Engineering a minibinder against a Nostocales BFN domain-containing protein

The target was a BFN domain-containing protein from Nostocales, possibly a single domain of a longer chain. Its site spanned strands, loops and short helical stretches, mixing acidic side chains with basic, polar and nonpolar ones. All structures and binding effects described here were computed, and none was measured.

Target sequence: MNNLQKSAFTLVIQPEEKIENRVYIIVNYLAKTYLESQWLITEIDATGLLGNRLTSILNNQENTTISSSDFLQLLQEEGQILDLEATLVKSSQEIITVFIRDGYSVDILGVTELLPVNVLNNCIQVDANLFDTQETEISQPKINVVYQKIA

Starting binder, 68 residues: RRSIAWLYRLLAYAKNPEAKAFLRKLIELYEAGKITYKELMRSKIRRRRETGYTSADEKRYEELYGRR

Computed backbone of the complex, before any changes:
Amino acid sequence: MNNLQKSAFTLVIQPEEKIENRVYIIVNYLAKTYLESQWLITEIDATGLLGNRLTSILNNQENTTISSSDFLQLLQEEGQILDLEATLVKSSQEIITVFIRDGYSVDILGVTELLPVNVLNNCIQVDANLFDTQETEISQPKINVVYQKIA
Amino acid sequence: RRSIAWLYRLLAYAKNPEAKAFLRKLIELYEAGKITYKELMRSKIRRRRETGYTSADEKRYEELYGRR
């Protein structure tokens, strides 16, 4: 992230919202902005047809990306995502990373200024370092206290 | 080392004492450098498949993985 300032949001748990639908909303909005972009899949554990196809993409040693159009189609298929790490890449720049953890949380990291208030509905801003994919040596107990409020 | 802040979040939400103990052990091993991030993820997924429940106890695993 050379000159890009990272920010992060987490979705406050919505018992009636399928988290896959929120990921669909995010990807759909960004697809209209970045027509030639790709999503890099770096982690996936999911069920159903969605899981089978995303797992096949991750296991493809030569290309672990999927177009926004294909990703949107998969997000409407049968299946539940338990763990996901997917990054929108445009012109070799990582723009937004979306995480799903243990089938219940949605976290967003990156240039979140691109996402309007309605896409970030029921999300709260959090410290970007909580979701950074870089290696750190920093203690995690302080982070745990912050997350307890989100639940 | 990759951030495991999300794992501390799972620990805070876990309801089952055995799930809590498992998550604490993963955190301990990872922070001690005894397992890699990949090994941590594999262990979490394996436990999920063996027990039939997510670490946060929000979803029943048996129903989820029966469709794989």

Each candidate was made by mutating the template, the best binder so far, and was compared with it.

The first candidate combined R2K and I4V in the binder's opening loop. Arg2 formed a salt bridge with the target's Glu85 and rested on its Thr133, close to its like-charged Arg101, while Ile4 grazed its Gln140. With these mutations introduced, the predicted verdict was impairment. Lys2 kept only the salt bridge, Val4 made no lasting contact, and the binder shifted. Its Tyr13 reached the target's Ile13, but its Arg9 lost a hydrogen bond to the target's Ser105. Either shorter side chain may have unsettled the fit.

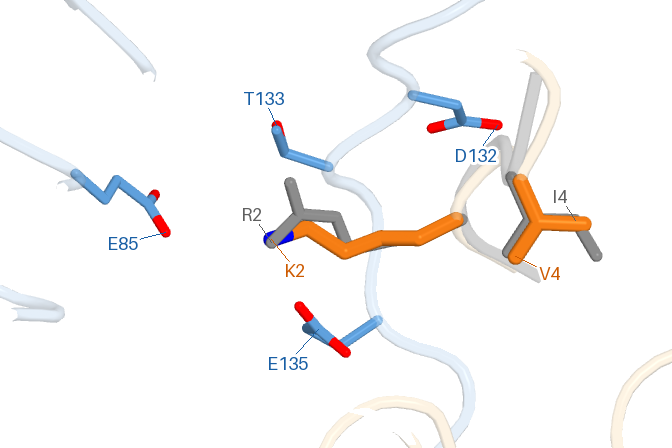
R2K and I4V near the target's Glu85 and Thr133, with the old binder overlaid on the new pose, old side chains gray, new ones orange and target residues blue. Only one of the repeated predictions is pictured each time, with dashes for its possible hydrogen bonds; a bond that most other predictions lack is treated as absent in the text.

Binding was next evaluated for R1M, where the binder's Arg1 brushed the target's Gln134, Glu135 and Thr136. The mutation was predicted to help. Met1 only skimmed Gln134 and Glu135, and the binder's Tyr13 gained contact with the target's Ile13. Such sparse contacts did not explain the gain. This candidate became the template.

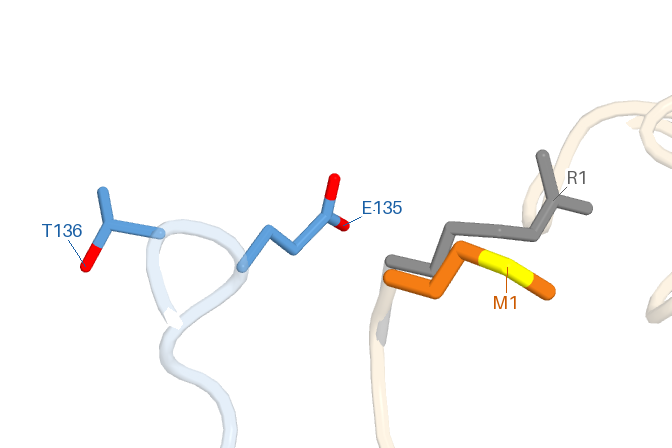
R1M beside the target's Glu135 and Thr136.

S55A altered a binder loop residue that hydrogen-bonded to the target's Asp102 through both backbone and side chain. In the model, the binder appeared to bind about as tightly. Ala55 kept the backbone bond, suggesting that the serine hydroxyl was dispensable. The template was unchanged.

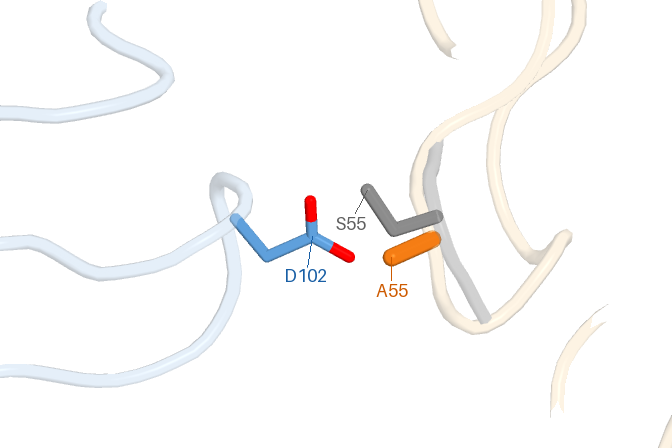
S55A beside the target's Asp102.

When it came to A5N, in the binder's first helix, the original alanine lay against the target's Leu130. Predicted binding got worse. Asn5 still touched Leu130, but the binder's Tyr13 lost the target's Ile13. A polar amide was probably a poor partner for the leucine, which could not replace its hydrogen bonds to water.

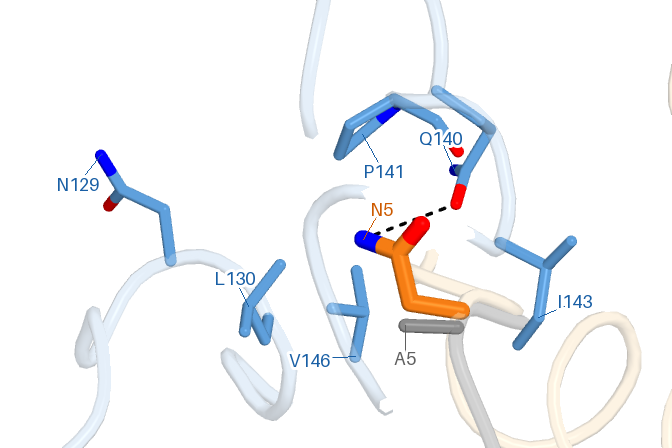
A5N near the target's Leu130 and Ile143.

The next candidate paired S55Y with L64F. The binder's Ser55 hydrogen-bonded to the target's Asp102, while its Leu64, in the fourth helix, had no consistent partner. All told, this variant was predicted to bind more strongly. Tyr55 retained the backbone bond and also packed against Asp102, whereas Phe64 found no stable contact. The binder's Ala56 settled onto the target's Tyr104, although its Tyr13 left the target's Ile13 and its Lys44 lost a salt bridge to Asp102. Better packing around the loop was a plausible cause, but neither mutation was tested alone. Both joined R1M in the template.

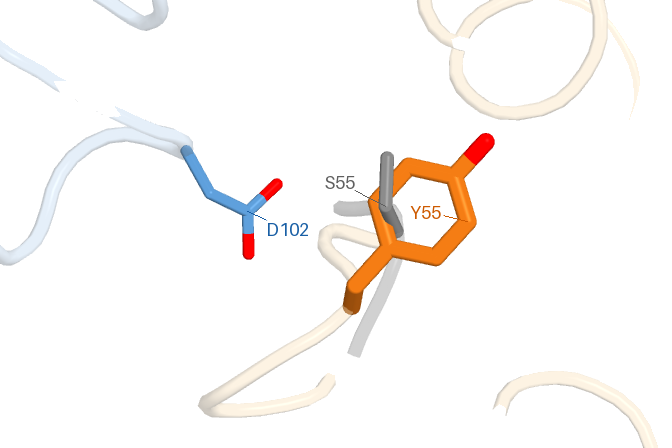
S55Y beside the target's Asp102.

Y8F and R48Q were introduced together. The binder's Tyr8 leaned on the target's Ile143, and its Arg48, in the third helix, formed salt bridges with the target's Asp45, Asp83 and Asp102 while resting on Leu82. The computed verdict was impairment. Phe8 stayed on Ile143, but Gln48 offered only hydrogen bonds to Asp45 and Asp83. New contacts from the binder's Tyr13 and Phe64, to the target's Ile13 and Thr47 respectively, did not make up the difference. Removing a positive charge from this acidic cluster was the likelier cost, though the missing tyrosine hydroxyl could have mattered too.

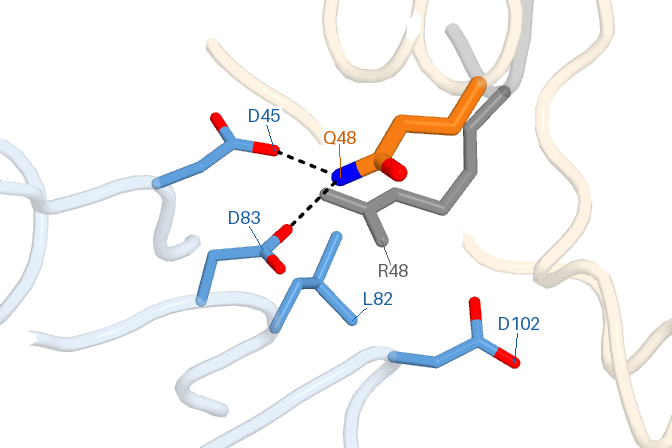
R48Q among the target's Asp45, Leu82, Asp83 and Asp102.

Binding was then evaluated for A5F with R48T. The binder's Ala5 touched the target's Leu130 and Ile143, and its Arg48 engaged the same aspartates. The pair was predicted neither to help nor to hurt appreciably. In a shifted pose, Phe5 lay against the target's Leu130 and Phe131, while Thr48 merely grazed Leu82. The binder's Lys44 regained the target's Asp102, and its Arg9 slipped off the target's Tyr147. Aromatic packing and the lysine's salt bridge may have offset the lost arginine, which was thus not indispensable in every setting. The template stood.

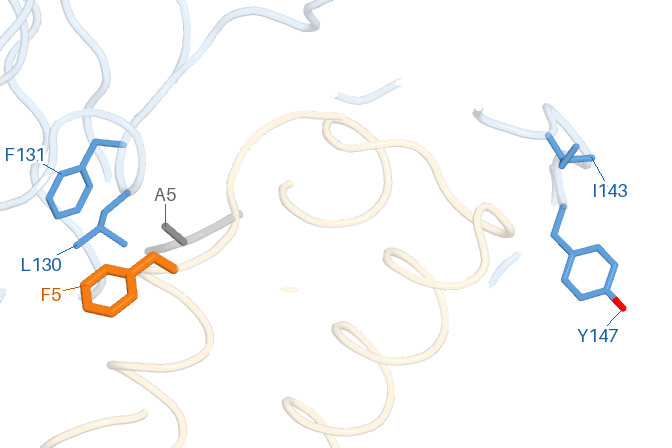
A5F near the target's Leu130 and Phe131.

T54S removed a methyl group from a binder loop residue that lightly touched the target's Leu82 and Asp102. The modelled binder appeared to bind just about as tightly. Ser54 still brushed Asp102, and elsewhere the binder's Arg67 packed against the target's Glu78 and formed a salt bridge. The methyl probably contributed little, and the mutation was not retained.

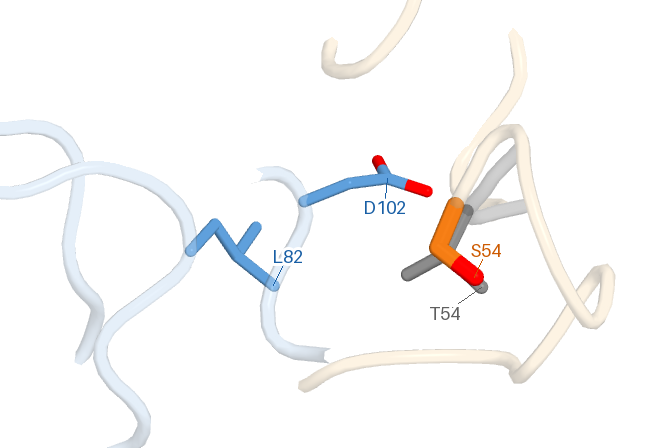
T54S near the target's Leu82 and Asp102.

With R2L and R48Y, the binder exchanged the arginine paired with the target's Glu85 and the one facing its aspartate cluster. Predicted binding got far worse. No reliable pose emerged, so new contacts could not be assigned. Losing charge pairing in separate parts of the site may have been too much, and a rigid tyrosine may have fitted poorly, but the effects could not be separated.

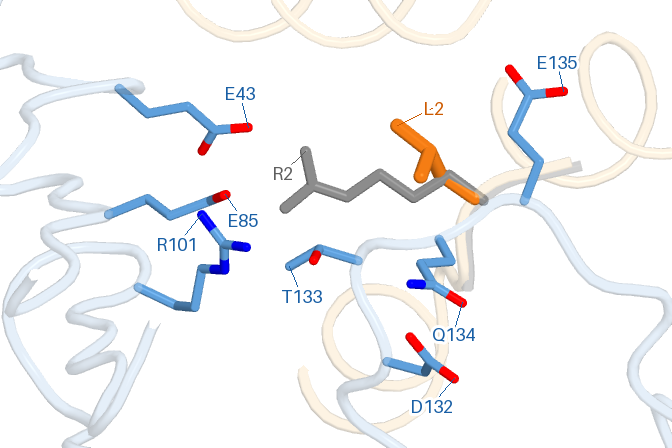
R2L near the target's Glu85, Arg101 and Thr133, with the variant overlaid on the earlier design's pose.

Y13F and A56M changed binder residues that both rested on the target's Tyr104, with Ala56 also making a backbone hydrogen bond to its Asp102. All told, the variant was expected to bind much as before. Phe13 moved to the target's Tyr147, Met56 preserved the alanine's contacts, and the binder's Met1 gained a backbone hydrogen bond to the target's Glu135. This aromatic surface seemed to accept alternative nonpolar partners. The template was kept.

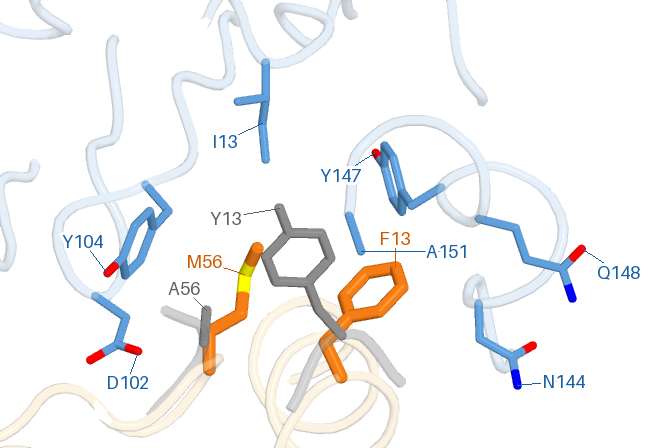
Y13F and A56M near the target's Asp102, Tyr104 and Tyr147.

Another candidate carried R9K and F64M. The binder's Arg9 hydrogen-bonded to the target's Ser105, formed a salt bridge with Asp107 and lay against Tyr147, while its Phe64 had no regular partner. The predicted verdict was impairment. Yet Lys9 kept those interactions and added a hydrogen bond to the target's Thr10, Met64 brushed the target's Ala46 and Thr47, and the binder's Tyr13 reached the target's Ile13. The contacts did not explain the decline. Arginine's flat guanidinium group may have suited the site better, or Phe64 may have supported the binder's own fold.

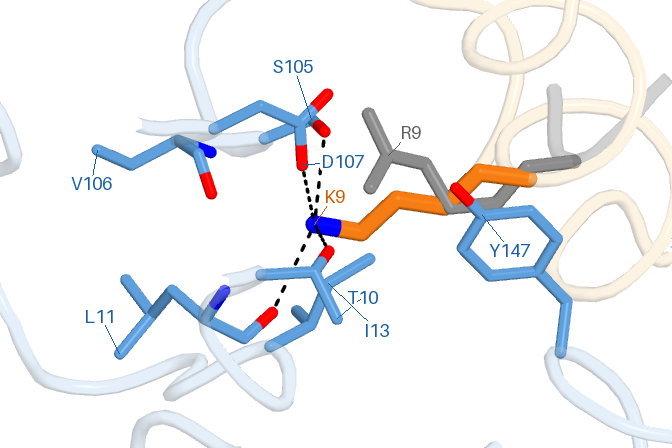
R9K near the target's Thr10, Ser105, Asp107 and Tyr147.

Binding was evaluated for M41A, which trimmed a third-helix residue resting on the target's Glu43. By prediction, it made little difference. Ala41 scarcely reached Glu43, but the binder's Lys44 formed a salt bridge with it, and the binder's Ser3 made a backbone hydrogen bond with the target's Asp132. The methionine's packing seemed replaceable, and the template stayed as it was.

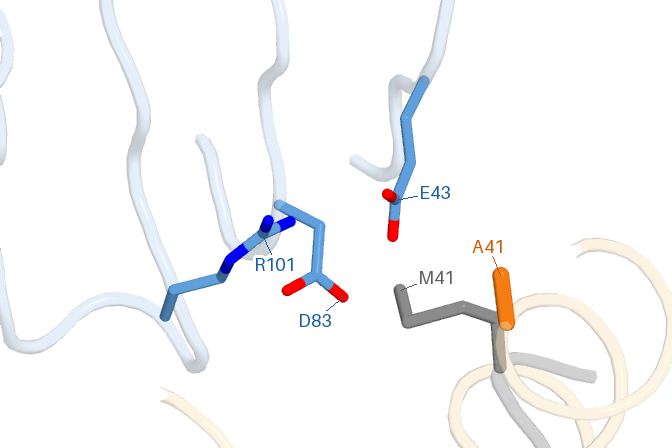
M41A near the target's Glu43, Asp83 and Arg101.

R49I was combined with F64L, which restored the starting leucine. The binder's Arg49 formed a salt bridge with the target's Asp45, while its Phe64 lacked a persistent contact. In the model, the binder appeared to bind less tightly. Neither new residue held on to the target, the pose moved, and the binder's Arg48 lost its salt bridges to the target's Asp83 and Asp102. An uncharged residue at 49 may have loosened the third helix, although the loss of Phe64 could also have been responsible.

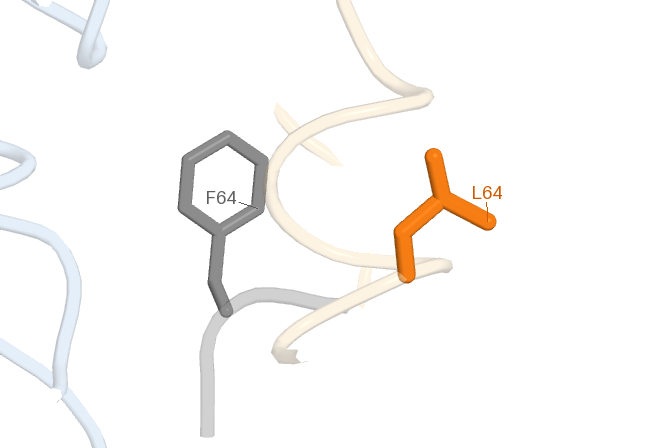
F64L, with the old binder overlaid on the new pose and no target residue near enough to draw.

When it came to R49K, the same arginine, paired with the target's Asp45, was replaced on its own. Predicted binding stayed about where it was. Lys49 only grazed Asp45, and the binder's Tyr13 picked up the target's Ala151. The salt bridge itself therefore seemed unnecessary, though a positive charge near the acidic patch might still have been useful. The template kept its arginine.

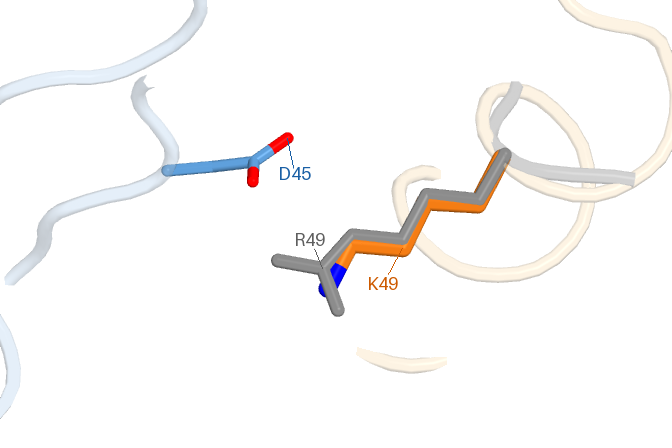
R49K beside the target's Asp45.

W6D replaced a first-helix tryptophan that packed against the target's Arg101. All told, this variant was predicted to bind far more weakly, and it yielded no trustworthy pose. Aspartate might seem a natural partner for arginine, but it could not supply the broad ring on which an arginine can lie. It also brought a negative charge toward an already acidic site and is a poor helix former, either of which may have added to the loss.

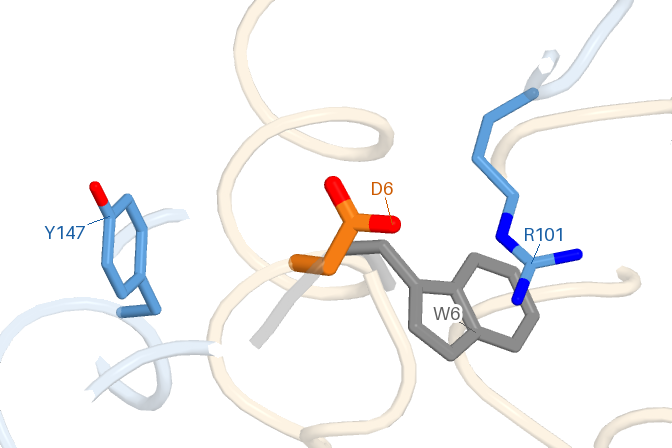
W6D near the target's Arg101 and Tyr147.

L10W enlarged a residue one helical turn farther along, where the binder's Leu10 touched the target's Asp102. The computed verdict was impairment. Trp10 reached both Arg101 and Asp102 on the target, so wider contact did not bring a better prediction. The bulky ring may have crowded the space beside the binder's Trp6.

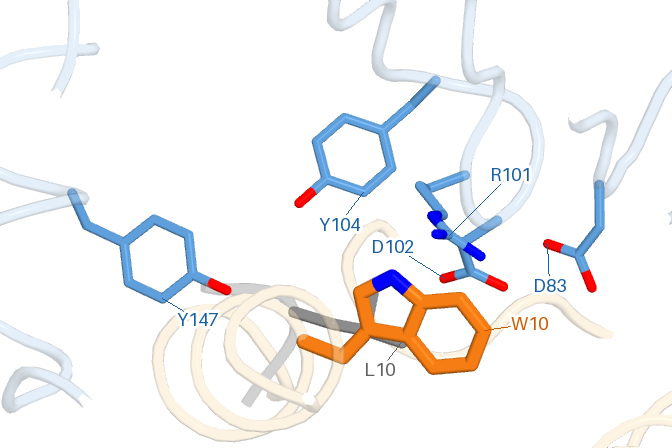
L10W near the target's Arg101, Asp102 and Tyr104.

The best design overall carried R1M, S55Y and L64F. Its predicted binding was far better than that of the starting binder, and its interface was modelled with confidence.

Final binder: MRSIAWLYRLLAYAKNPEAKAFLRKLIELYEAGKITYKELMRSKIRRRRETGYTYADEKRYEEFYGRR

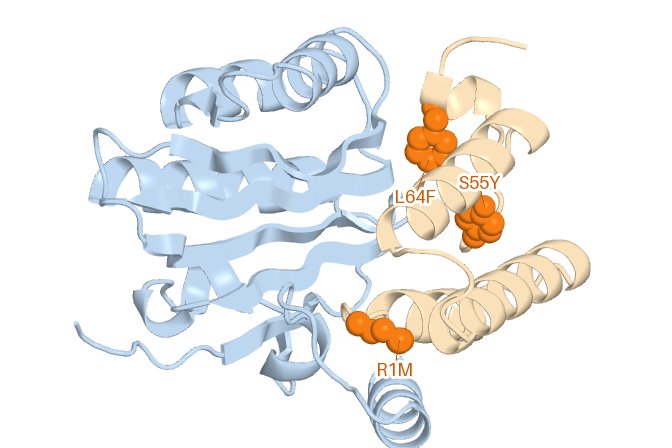
The final complex, with the target pale blue, the binder pale orange and side chains that differ from the start shown as orange spheres.

Against this target, the predictions favored a first helix with tryptophan at 6 on the target's Arg101, a moderately sized leucine at 10 beside its Asp102, and a nonpolar residue at 5 against its Leu130. Positive charges met the target's acids: Arg2 at Glu85, Arg9 at Asp107, and Lys44, Arg48 and Arg49 around Asp45, Asp83 and Asp102. Lysine served at 49, whereas the evidence for arginine at 2, 9 and 48 came only from paired mutations. Binder positions 55 and 56 held the target's Asp102 through their backbone. Tyr55 and Phe64 were favored as a pair, as was Met1 on its own, while positions 13, 41, 54 and 56 tolerated the changes tried. The predictions argued against aspartate at 6, asparagine at 5, tryptophan at 10, and removing positive charge from the acidic site without a compensating contact.